# Antibody mutations against a Bacteroidales beta helix protein

Target, a right-handed beta helix domain-containing protein from Bacteroidales: MLLINSKDAFWNTEHVTVYDSELIGEYLGWHSHNLRLVNCKISSTQPLCYAHDFVMENCVMADDADLCFEYSSINATIKSLVHSVKNSRSGSIMAESYGEIILDENIKAPGNCELRLWDNTTCFNQ

Starting Fv, with heavy (HC) and light (LC) chains each numbered sequentially: VH: EVQLVESGGGLVQPGGSLRLSCAASEFTFSSYNMSWVRQAPGKGLEWVSVIEKDGDSYYADSVKGRFTISRDNSKNTLYLQMNSLRAEDTGVYYCARLYHFPPLYWGQGTLVTVSS VL: DIQMTQSPSSLSASVGDRVTITCQASQDIHTYVNWYQQKPGKAPKLLIFDGDLSLTGVPSRFSASGSGTDFTFTISSLQPEDIATYYCHQALKRVQTFGQGTRLEIK

Structure prediction before any mutation:
């Protein structure tokens, strides 16, 4: 178990995988390419925005991890509520539940990221 | 709609000081990153500085050590303190509200002229 | 600092022409380029951000592409209201830079 507590952690990284860690700090993983988080807990606002080919496996989003995944291409499995997801570009997310799904009308062609529940019966495009 | 109104521009001698203000309205000021961007007459845009919602600030090399960006969230006002002014600081100074990092909403600018 | 070098500095074209403006970054910035339009006497307007995402209200004739260090902004069929100066911009690291601009005129 590793604790990382830093603003802007993993910015602009390429091909990094993080295992079994708690990640605290605003703007986690922005502009990353092929960042992969496995069995991690993510806290603080605006995590994982502008991430390309981002992967989450069996992760937990803390209650304060809001406005997640903006403009990201993502393939994620999340064992928790996601407080809010905003303007994701593409890919798919599977989560226990979603608090708020935000599609900002500033973008003419919003993304097509699929947001699903564990039972795989609910789908929303972002 | 988002409103940004710059003020405080004017004529100043080289080596002098000037403080610009940007009055913000129609949005929750404390929730947004803010920037100053300038444009010399007949020239292109030059990014000057950013202050983030948490107070962290960053500067272009051309102004670092001379300019200070600040904000007063209780007054919904962005500031730029400009010291040791040079002729090359002449231009229109825009206040901008950022969309994460790119400037999205802009004021109309205030003119600063640095001349002997 | 990351330099952004635009080409050409100025351009004259006819209504209906395809217009292409290029921008080169001094280092790899992946796709993180923004494009602005500035009409005379006005503040700049963001048209395209994060490489190719168009803001709402931006006509479909405007597009952009590129990755790494070489980026292209295109107007597929020039209209009279497109007279402006166009800038590329990067904000990959906290310090931002604009290209020097491309002034576009209608013949």
């Amino acid at each position: 178990m590793l604790l990382i507590n830093s603003k802007d952690a993993f910015w602009n990284t390429e091909h990094v995988t993080v295992y079994d860690s708690e990640l605290i700090g605003e703007y986690l993983g922005w502009h990353s390419h092929n960042l992969r988080l496995v069995n991690c807990k993510i806290s603080s606002t605006q995590p994982l925005c502008y991430a390309h080919d981002f992967v989450m496996e069996n992760c937990v989003m803390a209650d304060d991890a809001d406005l997640c995944f903006e403009y990201s291409s993502i393939n994620a499995t999340i064992k928790s509520l996601v407080h809010s997801v905003k303007n994701s570009r593409s890919g798919s997310i599977m989560a226990e539940s979603y608090g708020e799904i935000i599609l900002d009308e500033n973008i003419k062609a919003p993304g097509n990221c699929e947001l699903r529940l564990w039972d795989n019966t609910t789908c929303f495009n972002q | 709609e988002v409103q940004l109104v710059e003020s405080g521009g004017g004529l100043v001698q080289p080596g002098g000081s000037l403080r610009l203000s940007c009055a913000a309205s129609e949005f929750t000021f404390s929730s947004y990153n803010m920037s100053w961007v300038r444009q010399a007459p007949g020239k292109g845009l030059e990014w000057v500085s950013v202050i983030e919602k948490d107070g962290d600030s960053y500067y272009a090399d051309s102004v670092k050590g001379r300019f200070t960006i600040s904000r007063d969230n209780s007054k919904n006002t962005l500031y730029l303190q400009m010291n040791s002014l040079r002729a090359e600081d002449t231009g229109v100074y825009y206040c901008a509200r950022l969309y994460h990092f790119p400037p999205l909403y802009w004021g109309q600018g205030t003119l600063v002229t640095v001349s002997s | 600092d990351i330099q952004m070098t635009q080409s050409p500095s100025s351009l004259s074209a006819s209504v209906g022409d395809r217009v292409t403006i290029t921008c080169q970054a001094s280092q790899d910035i992946h796709t993180y380029v923004n494009w602005y339009q500035q009409k005379p006497g006005k503040a700049p307007k963001l048209l395209i951000f994060d490489g190719d995402l168009s803001l709402t209200g931006v006509p479909s004739r405007f597009s952009a592409s590129g990755s790494g260090t070489d980026f292209t902004f295109t107007i597929s069929s020039l209209q009279p209201e497109d007279i402006a100066t166009y800038y590329c911009h990067q904000a990959l690291k906290r310090v931002q830079t604009f290209g020097q601009g491309t002034r576009l005129e209608i013949k």

All structures here are modeled, and the binding effects estimated from them have not been tested by experiment.

## LC K93F

Q: What does LC K93F do in CDR-L3?

A: It comes out ahead in the prediction and becomes the template, the design that further mutations build on. The lysine has no lasting contact with the target, whereas the phenylalanine rests against target N12, probably adding buried surface.

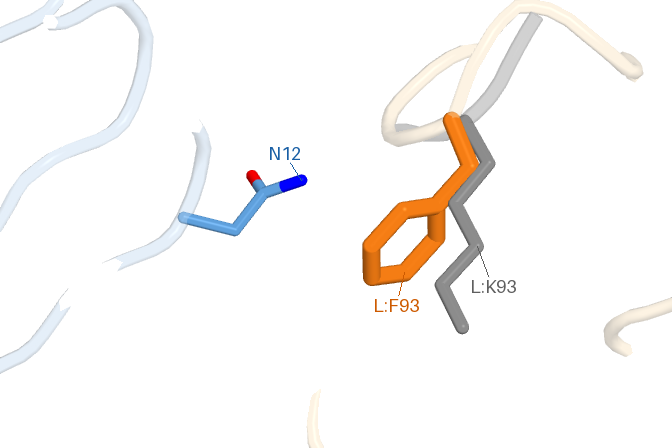
LC K93F beside target N12, with the old side chain gray, the new one orange and the target blue. The close-ups each come from a single predicted structure, whose polar contacts are dashed; the text follows the consensus of the predictions, so the two can differ.

## HC L104Y, LC H30F, LC A91E

Q: How do HC L104Y, LC H30F and LC A91E fare together?

A: The design falls behind in the prediction and is dropped. LC F30 lies against target N12, giving up the histidine's hydrogen bond to target E14 and contact with H33. Neither HC Y104 nor LC E91 engages the target steadily, and LC Y32 shifts its hydrogen bonds from target Y50 and H52 to N12 and H31. No single mutation can be blamed.

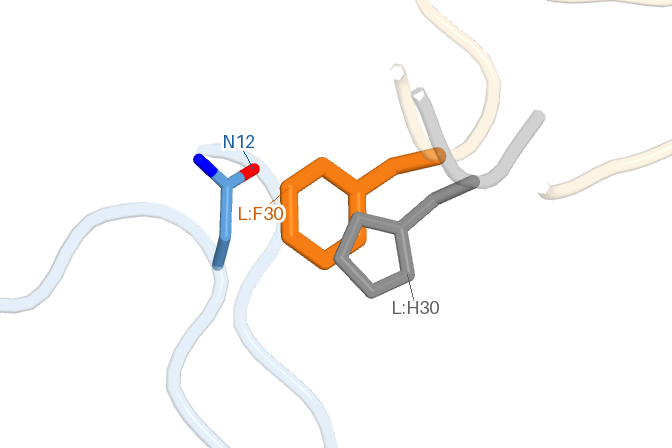
LC H30F near target N12, with the old binder laid onto the new pose.

## LC H30N, LC L55Y, LC R94V

Q: What follows from LC H30N, L55Y and R94V, one in each LC loop?

A: They are predicted to be very harmful, and the template stays. In it, LC H30 hydrogen-bonds to target E14, LC L55 grazes target N106 to K108, and LC R94 pairs with target D8 and leans on W11. Valine cannot form that salt bridge, but the new complex is too uncertain to say which contacts survive.

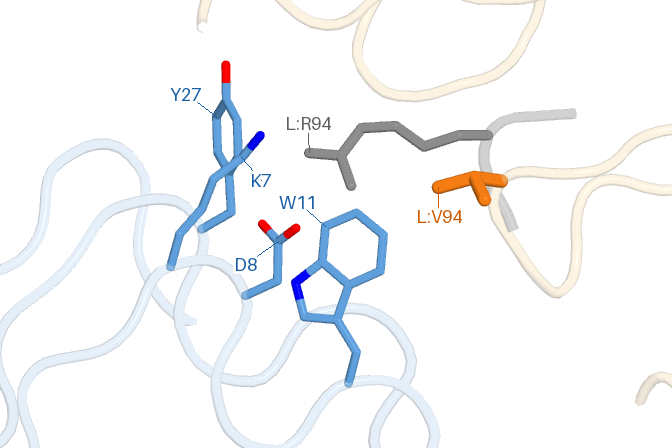
LC R94V with target K7, D8, W11 and Y27.

## LC F49V, LC L53K, LC L55V

Q: What happens with LC F49V, L53K and L55V, in and beside CDR-L2?

A: The set is predicted to destabilize the complex greatly and is discarded. Framework residue LC F49 touches target Y50, Y71 and I107, but valine reaches only I107. LC K53 loses the leucine's contact with target Y71 and brings positive charge near target R89, whose salt bridge with LC D50 disappears. LC V55 remains peripheral. Charge repulsion and lost aromatic packing are both plausible causes.

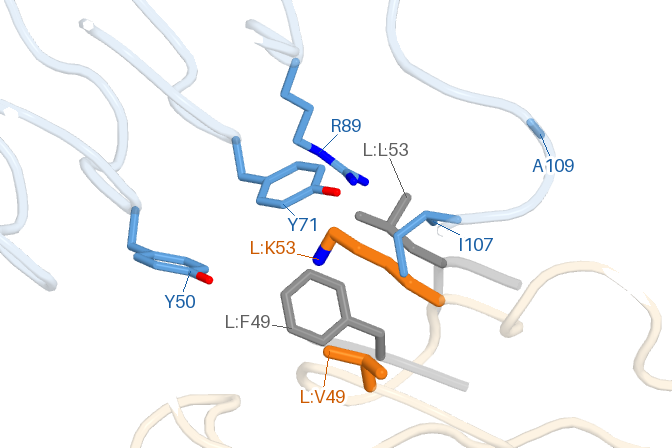
LC L53K and F49V with target Y50, Y71, R89 and I107.

## HC K53Q, HC H100M, LC Y32F

Q: Where do HC K53Q, HC H100M and LC Y32F leave the design?

A: It lands far behind in the prediction, so the template stands. HC Q53 loses the lysine's hydrogen bond to target Q46. HC M100 still fits against target W30, Y50 and E70, but lacks the histidine's hydrogen bonds to the last two. LC F32, missing the hydroxyl, no longer bonds to target H33, H52 or the Y50 backbone. Packing apparently does not make up for these combined polar losses.

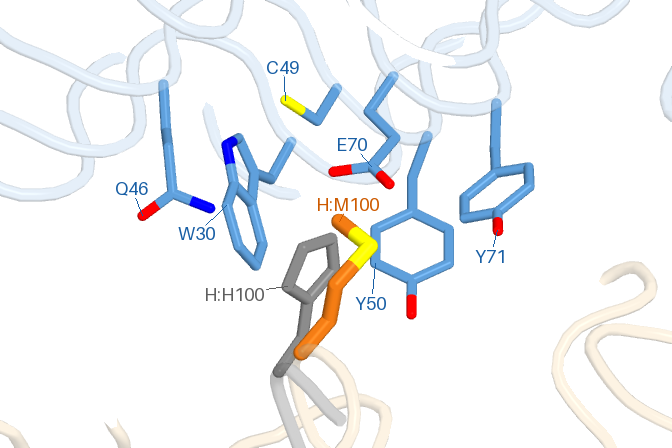
HC H100M among target W30, Y50, E70 and Y71.

## LC I29V

Q: What is the effect of LC I29V, which trims a methyl group in CDR-L1?

A: The prediction puts it far behind, and the template is unchanged. Neither side chain contacts the target steadily, yet hydrogen bonds from LC H30 to target E14 and from LC T56 to the target N106 backbone vanish. Position 29 may support the loop's shape, though direct contacts do not explain so large an effect.

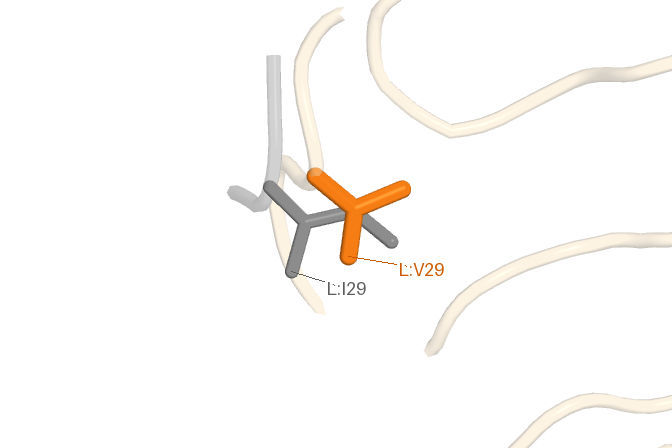
LC I29V, with no target residue close enough to be drawn.

## LC D50N, LC L92P, LC R94W

Q: How does the complex respond to LC D50N, L92P and R94W?

A: It is predicted to be much less stable, and the mutations are set aside. Neutral LC N50 stays against target Y50 but loses the salt bridge and backbone hydrogen bond to R89. LC P92 trades packing against target N12 and H31 for a backbone hydrogen bond to H31. LC W94 keeps none of the arginine's contacts. The lost charge pairs probably contribute.

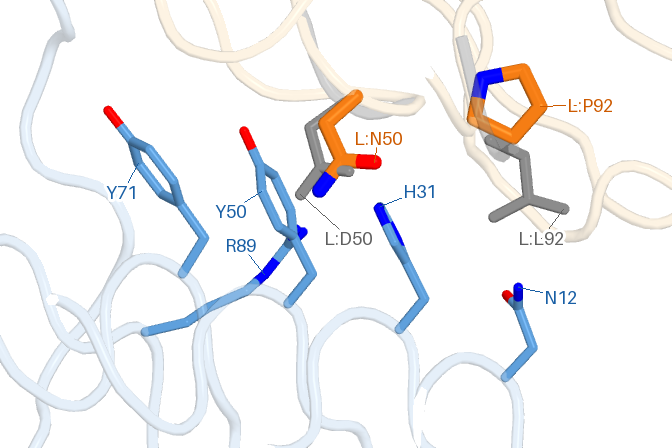
LC D50N and L92P with target N12, H31, Y50 and R89.

## LC I29V, LC H30F, LC L92Y

Q: What comes of combining LC I29V, H30F and L92Y?

A: The trio is predicted to be helpful and forms the new template. LC F30 loses the hydrogen bond to target E14 but lies against both E14 and H33. LC Y92 keeps the leucine's packing with target N12 and H31 and adds hydrogen bonds to them through its backbone, while LC F93 leaves N12. LC V29 still makes no steady contact. I29V and H30F each appeared in a design that fell behind, so their effects seem to depend on their neighbors.

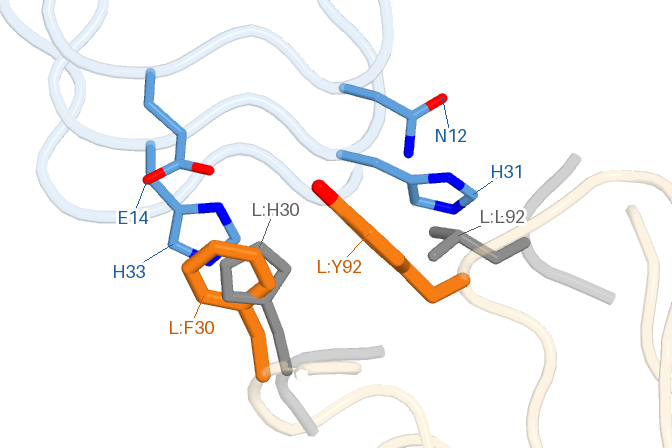
LC L92Y and H30F with target N12, E14, H31 and H33.

## HC Y32D, HC P102L, LC L55M

Q: What do HC Y32D, HC P102L and LC L55M change?

A: Together they are predicted to stabilize the complex, and all three enter the template. HC position 32, in CDR-H1, has no steady target contact before or after. HC L102 only brushes target Y50, and LC M55 exchanges packing against target I107 for glancing contact with N106 and K108. The benefit may be indirect: HC Y99 gains a hydrogen bond to target K86 while losing one to Y71, and LC T56 gains one to the target I107 backbone.

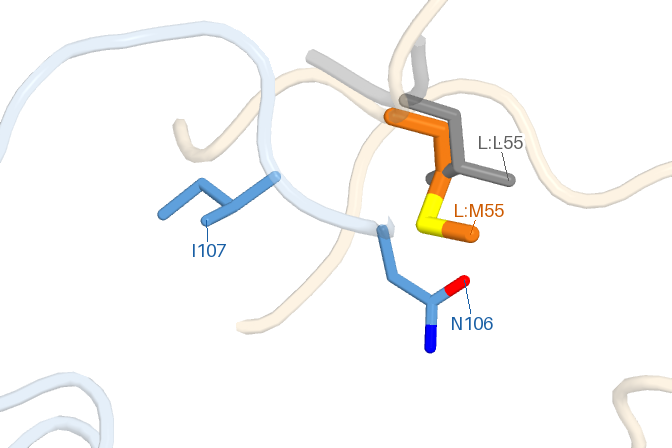
LC L55M beside target N106 and I107.

## HC D54V, HC Y99T, HC L102R

Q: How do HC D54V in CDR-H2 and HC Y99T and L102R in CDR-H3 perform?

A: The prediction places them far behind the template, which is retained. HC V54 touches target E26 but gives up the aspartate's salt bridge to K7. HC T99, much shorter than tyrosine, loses the hydrogen bonds to target E70, K86 and D104. HC R102 gains one to target Y50, while HC K53 switches its salt bridge from target E26 to D66. Any of these shifts could contribute.

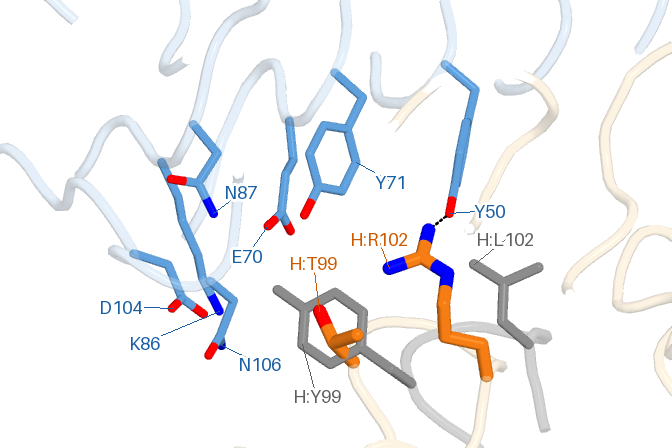
HC Y99T and L102R with target Y50, E70, K86 and D104.

## HC F101I, LC F49H, LC D50E

Q: What results from HC F101I, LC F49H and LC D50E?

A: A large destabilization is predicted, so none is kept. HC F101 nestles against target Y27 and W30, whereas isoleucine only skims W30 and H31. LC H49 preserves contact with target Y71 and adds I107. LC E50 keeps the negative charge yet loses the bonds to target R89, suggesting that side-chain length matters too.

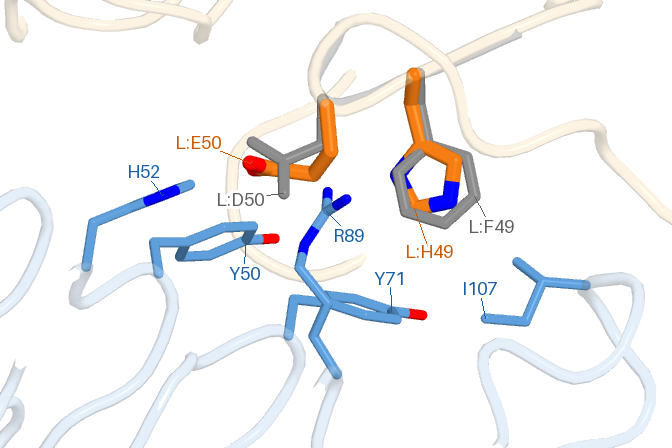
LC D50E and F49H with target Y50, Y71, R89 and I107.

## HC Y99S, LC F30M, LC Y32P

Q: What happens when HC Y99S, LC F30M and LC Y32P replace three aromatic residues?

A: The set is predicted to be harmless but no improvement, and the template stays. HC S99 loses the tyrosine's contacts, and LC P32 retains only target H31. LC M30 holds on to target E14 and H33 and adds N12, while LC T31 picks up target H33 and H52. These gains may offset the losses, and neither tyrosine appears indispensable.

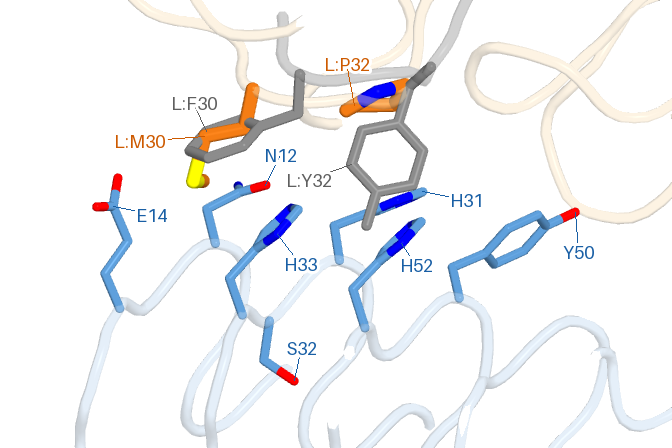
LC Y32P and F30M with target N12, E14, H31, H33 and H52.

## HC N33M, LC Y32H, LC Y92D

Q: How does a design with HC N33M, LC Y32H and LC Y92D compare?

A: It comes out far behind in the prediction and is not kept. HC M33 loses the asparagine's hydrogen bond to target Y27. LC H32 bonds to target N12 and H31 but lets go of H33, Y50 and H52. LC D92 bonds to target N12 without the tyrosine's packing. LC D50 and D52 each lose a bond to target R89, so the disturbance seems to spread.

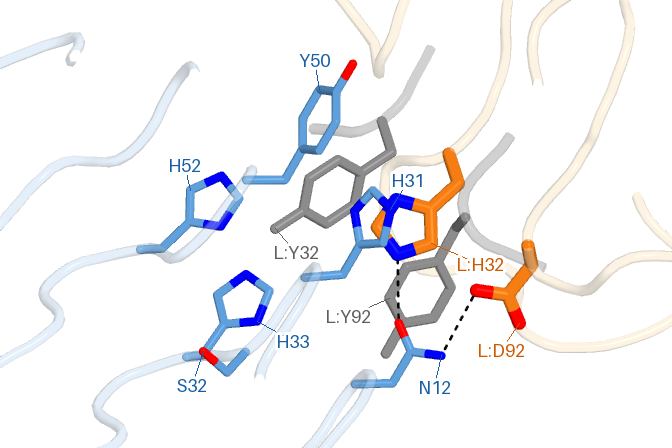
LC Y32H and Y92D with target N12, H31, H33, Y50 and H52.

## HC K53S, HC H100N, LC F30H

Q: What do HC K53S, HC H100N and the reversion LC F30H do?

A: They are predicted to be harmful, leaving the template in place. HC S53 loses the salt bridge to target E26 and the hydrogen bond to Q46. HC N100 still hydrogen-bonds to target Q46, Y50 and E70, but lacks the ring's packing against W30, E70 and Y71. LC H30 regains its bond to target E14, which apparently does not compensate.

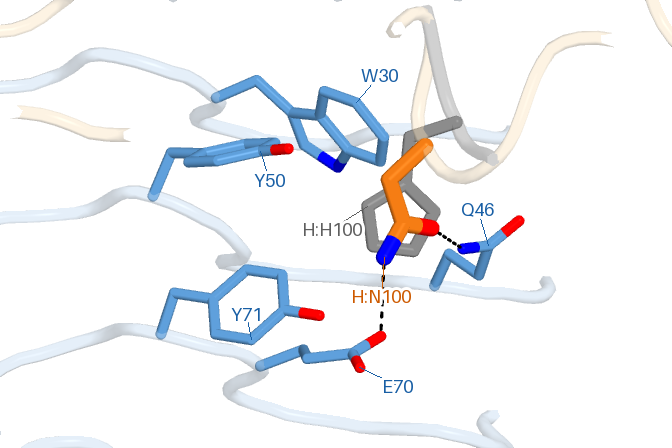
HC H100N among target W30, Q46, Y50, E70 and Y71.

## LC R94M

Q: What does LC R94M do by itself in CDR-L3?

A: It is predicted to destabilize the complex and is not adopted. Methionine keeps the contact with target W11 and removes a positive charge near K7, but cannot pair with D8, which now sits near negatively charged HC E52. The arginine's salt bridge seems to outweigh any repulsion from target K7.

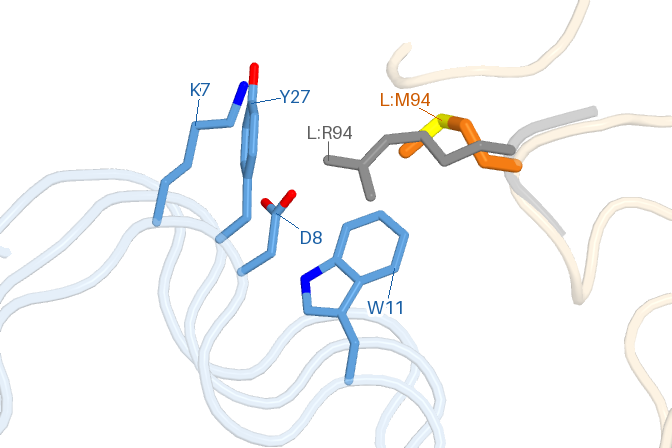
LC R94M with target K7, D8, W11 and Y27.

## LC D50W

Q: What does LC D50W do by itself in CDR-L2?

A: The mutation is predicted to be very harmful, and the template stands. Tryptophan lies against target Y50 and H31 but loses the aspartate's salt bridge and backbone hydrogen bond to R89. The asparagine and glutamate designs lose these too, and this single mutation strengthens the inference that the pairing matters.

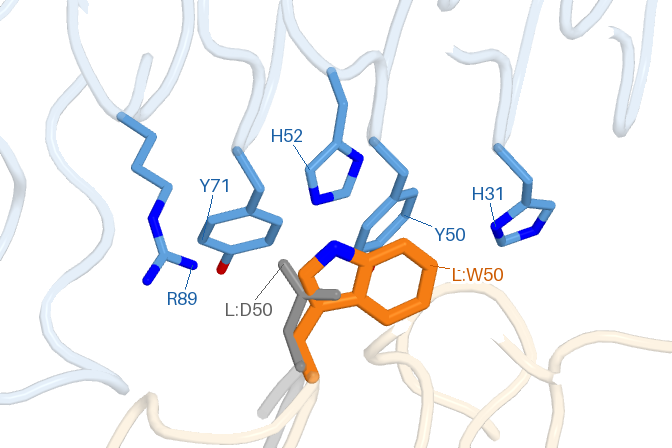
LC D50W with target H31, Y50, H52, Y71 and R89.

## The final design

The best design carries HC Y32D and P102L with LC I29V, H30F, L55M, L92Y and K93F. It comes out far ahead of the start in the prediction, with a confidently modeled interface.

Final sequence: VH: EVQLVESGGGLVQPGGSLRLSCAASEFTFSSDNMSWVRQAPGKGLEWVSVIEKDGDSYYADSVKGRFTISRDNSKNTLYLQMNSLRAEDTGVYYCARLYHFLPLYWGQGTLVTVSS VL: DIQMTQSPSSLSASVGDRVTITCQASQDVFTYVNWYQQKPGKAPKLLIFDGDLSMTGVPSRFSASGSGTDFTFTISSLQPEDIATYYCHQAYFRVQTFGQGTRLEIK

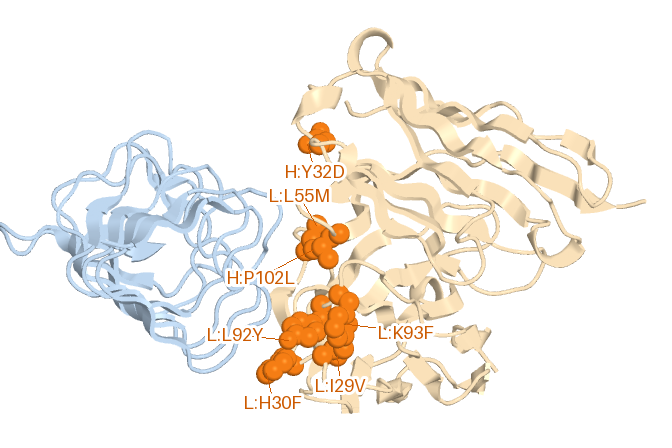
The final complex, with the target pale blue, the binder pale orange and side chains that differ from the start as orange spheres.

## What this target wants

The predictions most clearly favor two charge pairs: aspartate at LC 50 facing target R89, and arginine at LC 94 facing target D8. The final model also keeps HC E52, D54 and D56 around target K7, and the CDR-L2 region hydrogen-bonded to the target backbone from E105 to K108.

Evidence from combined mutations is less certain. It favors lysine at HC 53 for target E26 and Q46, and histidine at HC 100 for both packing and hydrogen bonding around target W30, Y50 and E70. Aromatic rings suit HC 101 against target W30, LC 49 against Y71, and LC 92 against N12 and H31. Phenylalanine fits LC 30 when accompanied by LC V29 and Y92. HC Y99 and LC Y32 are well connected but replaceable in at least one combination.

The predictions argue against breaking either charge pair, placing a positive charge beside target R89, and stripping hydrogen-bonding groups from several positions at once. They also warn against assuming that a residue without target contacts, such as LC 29, is free to change.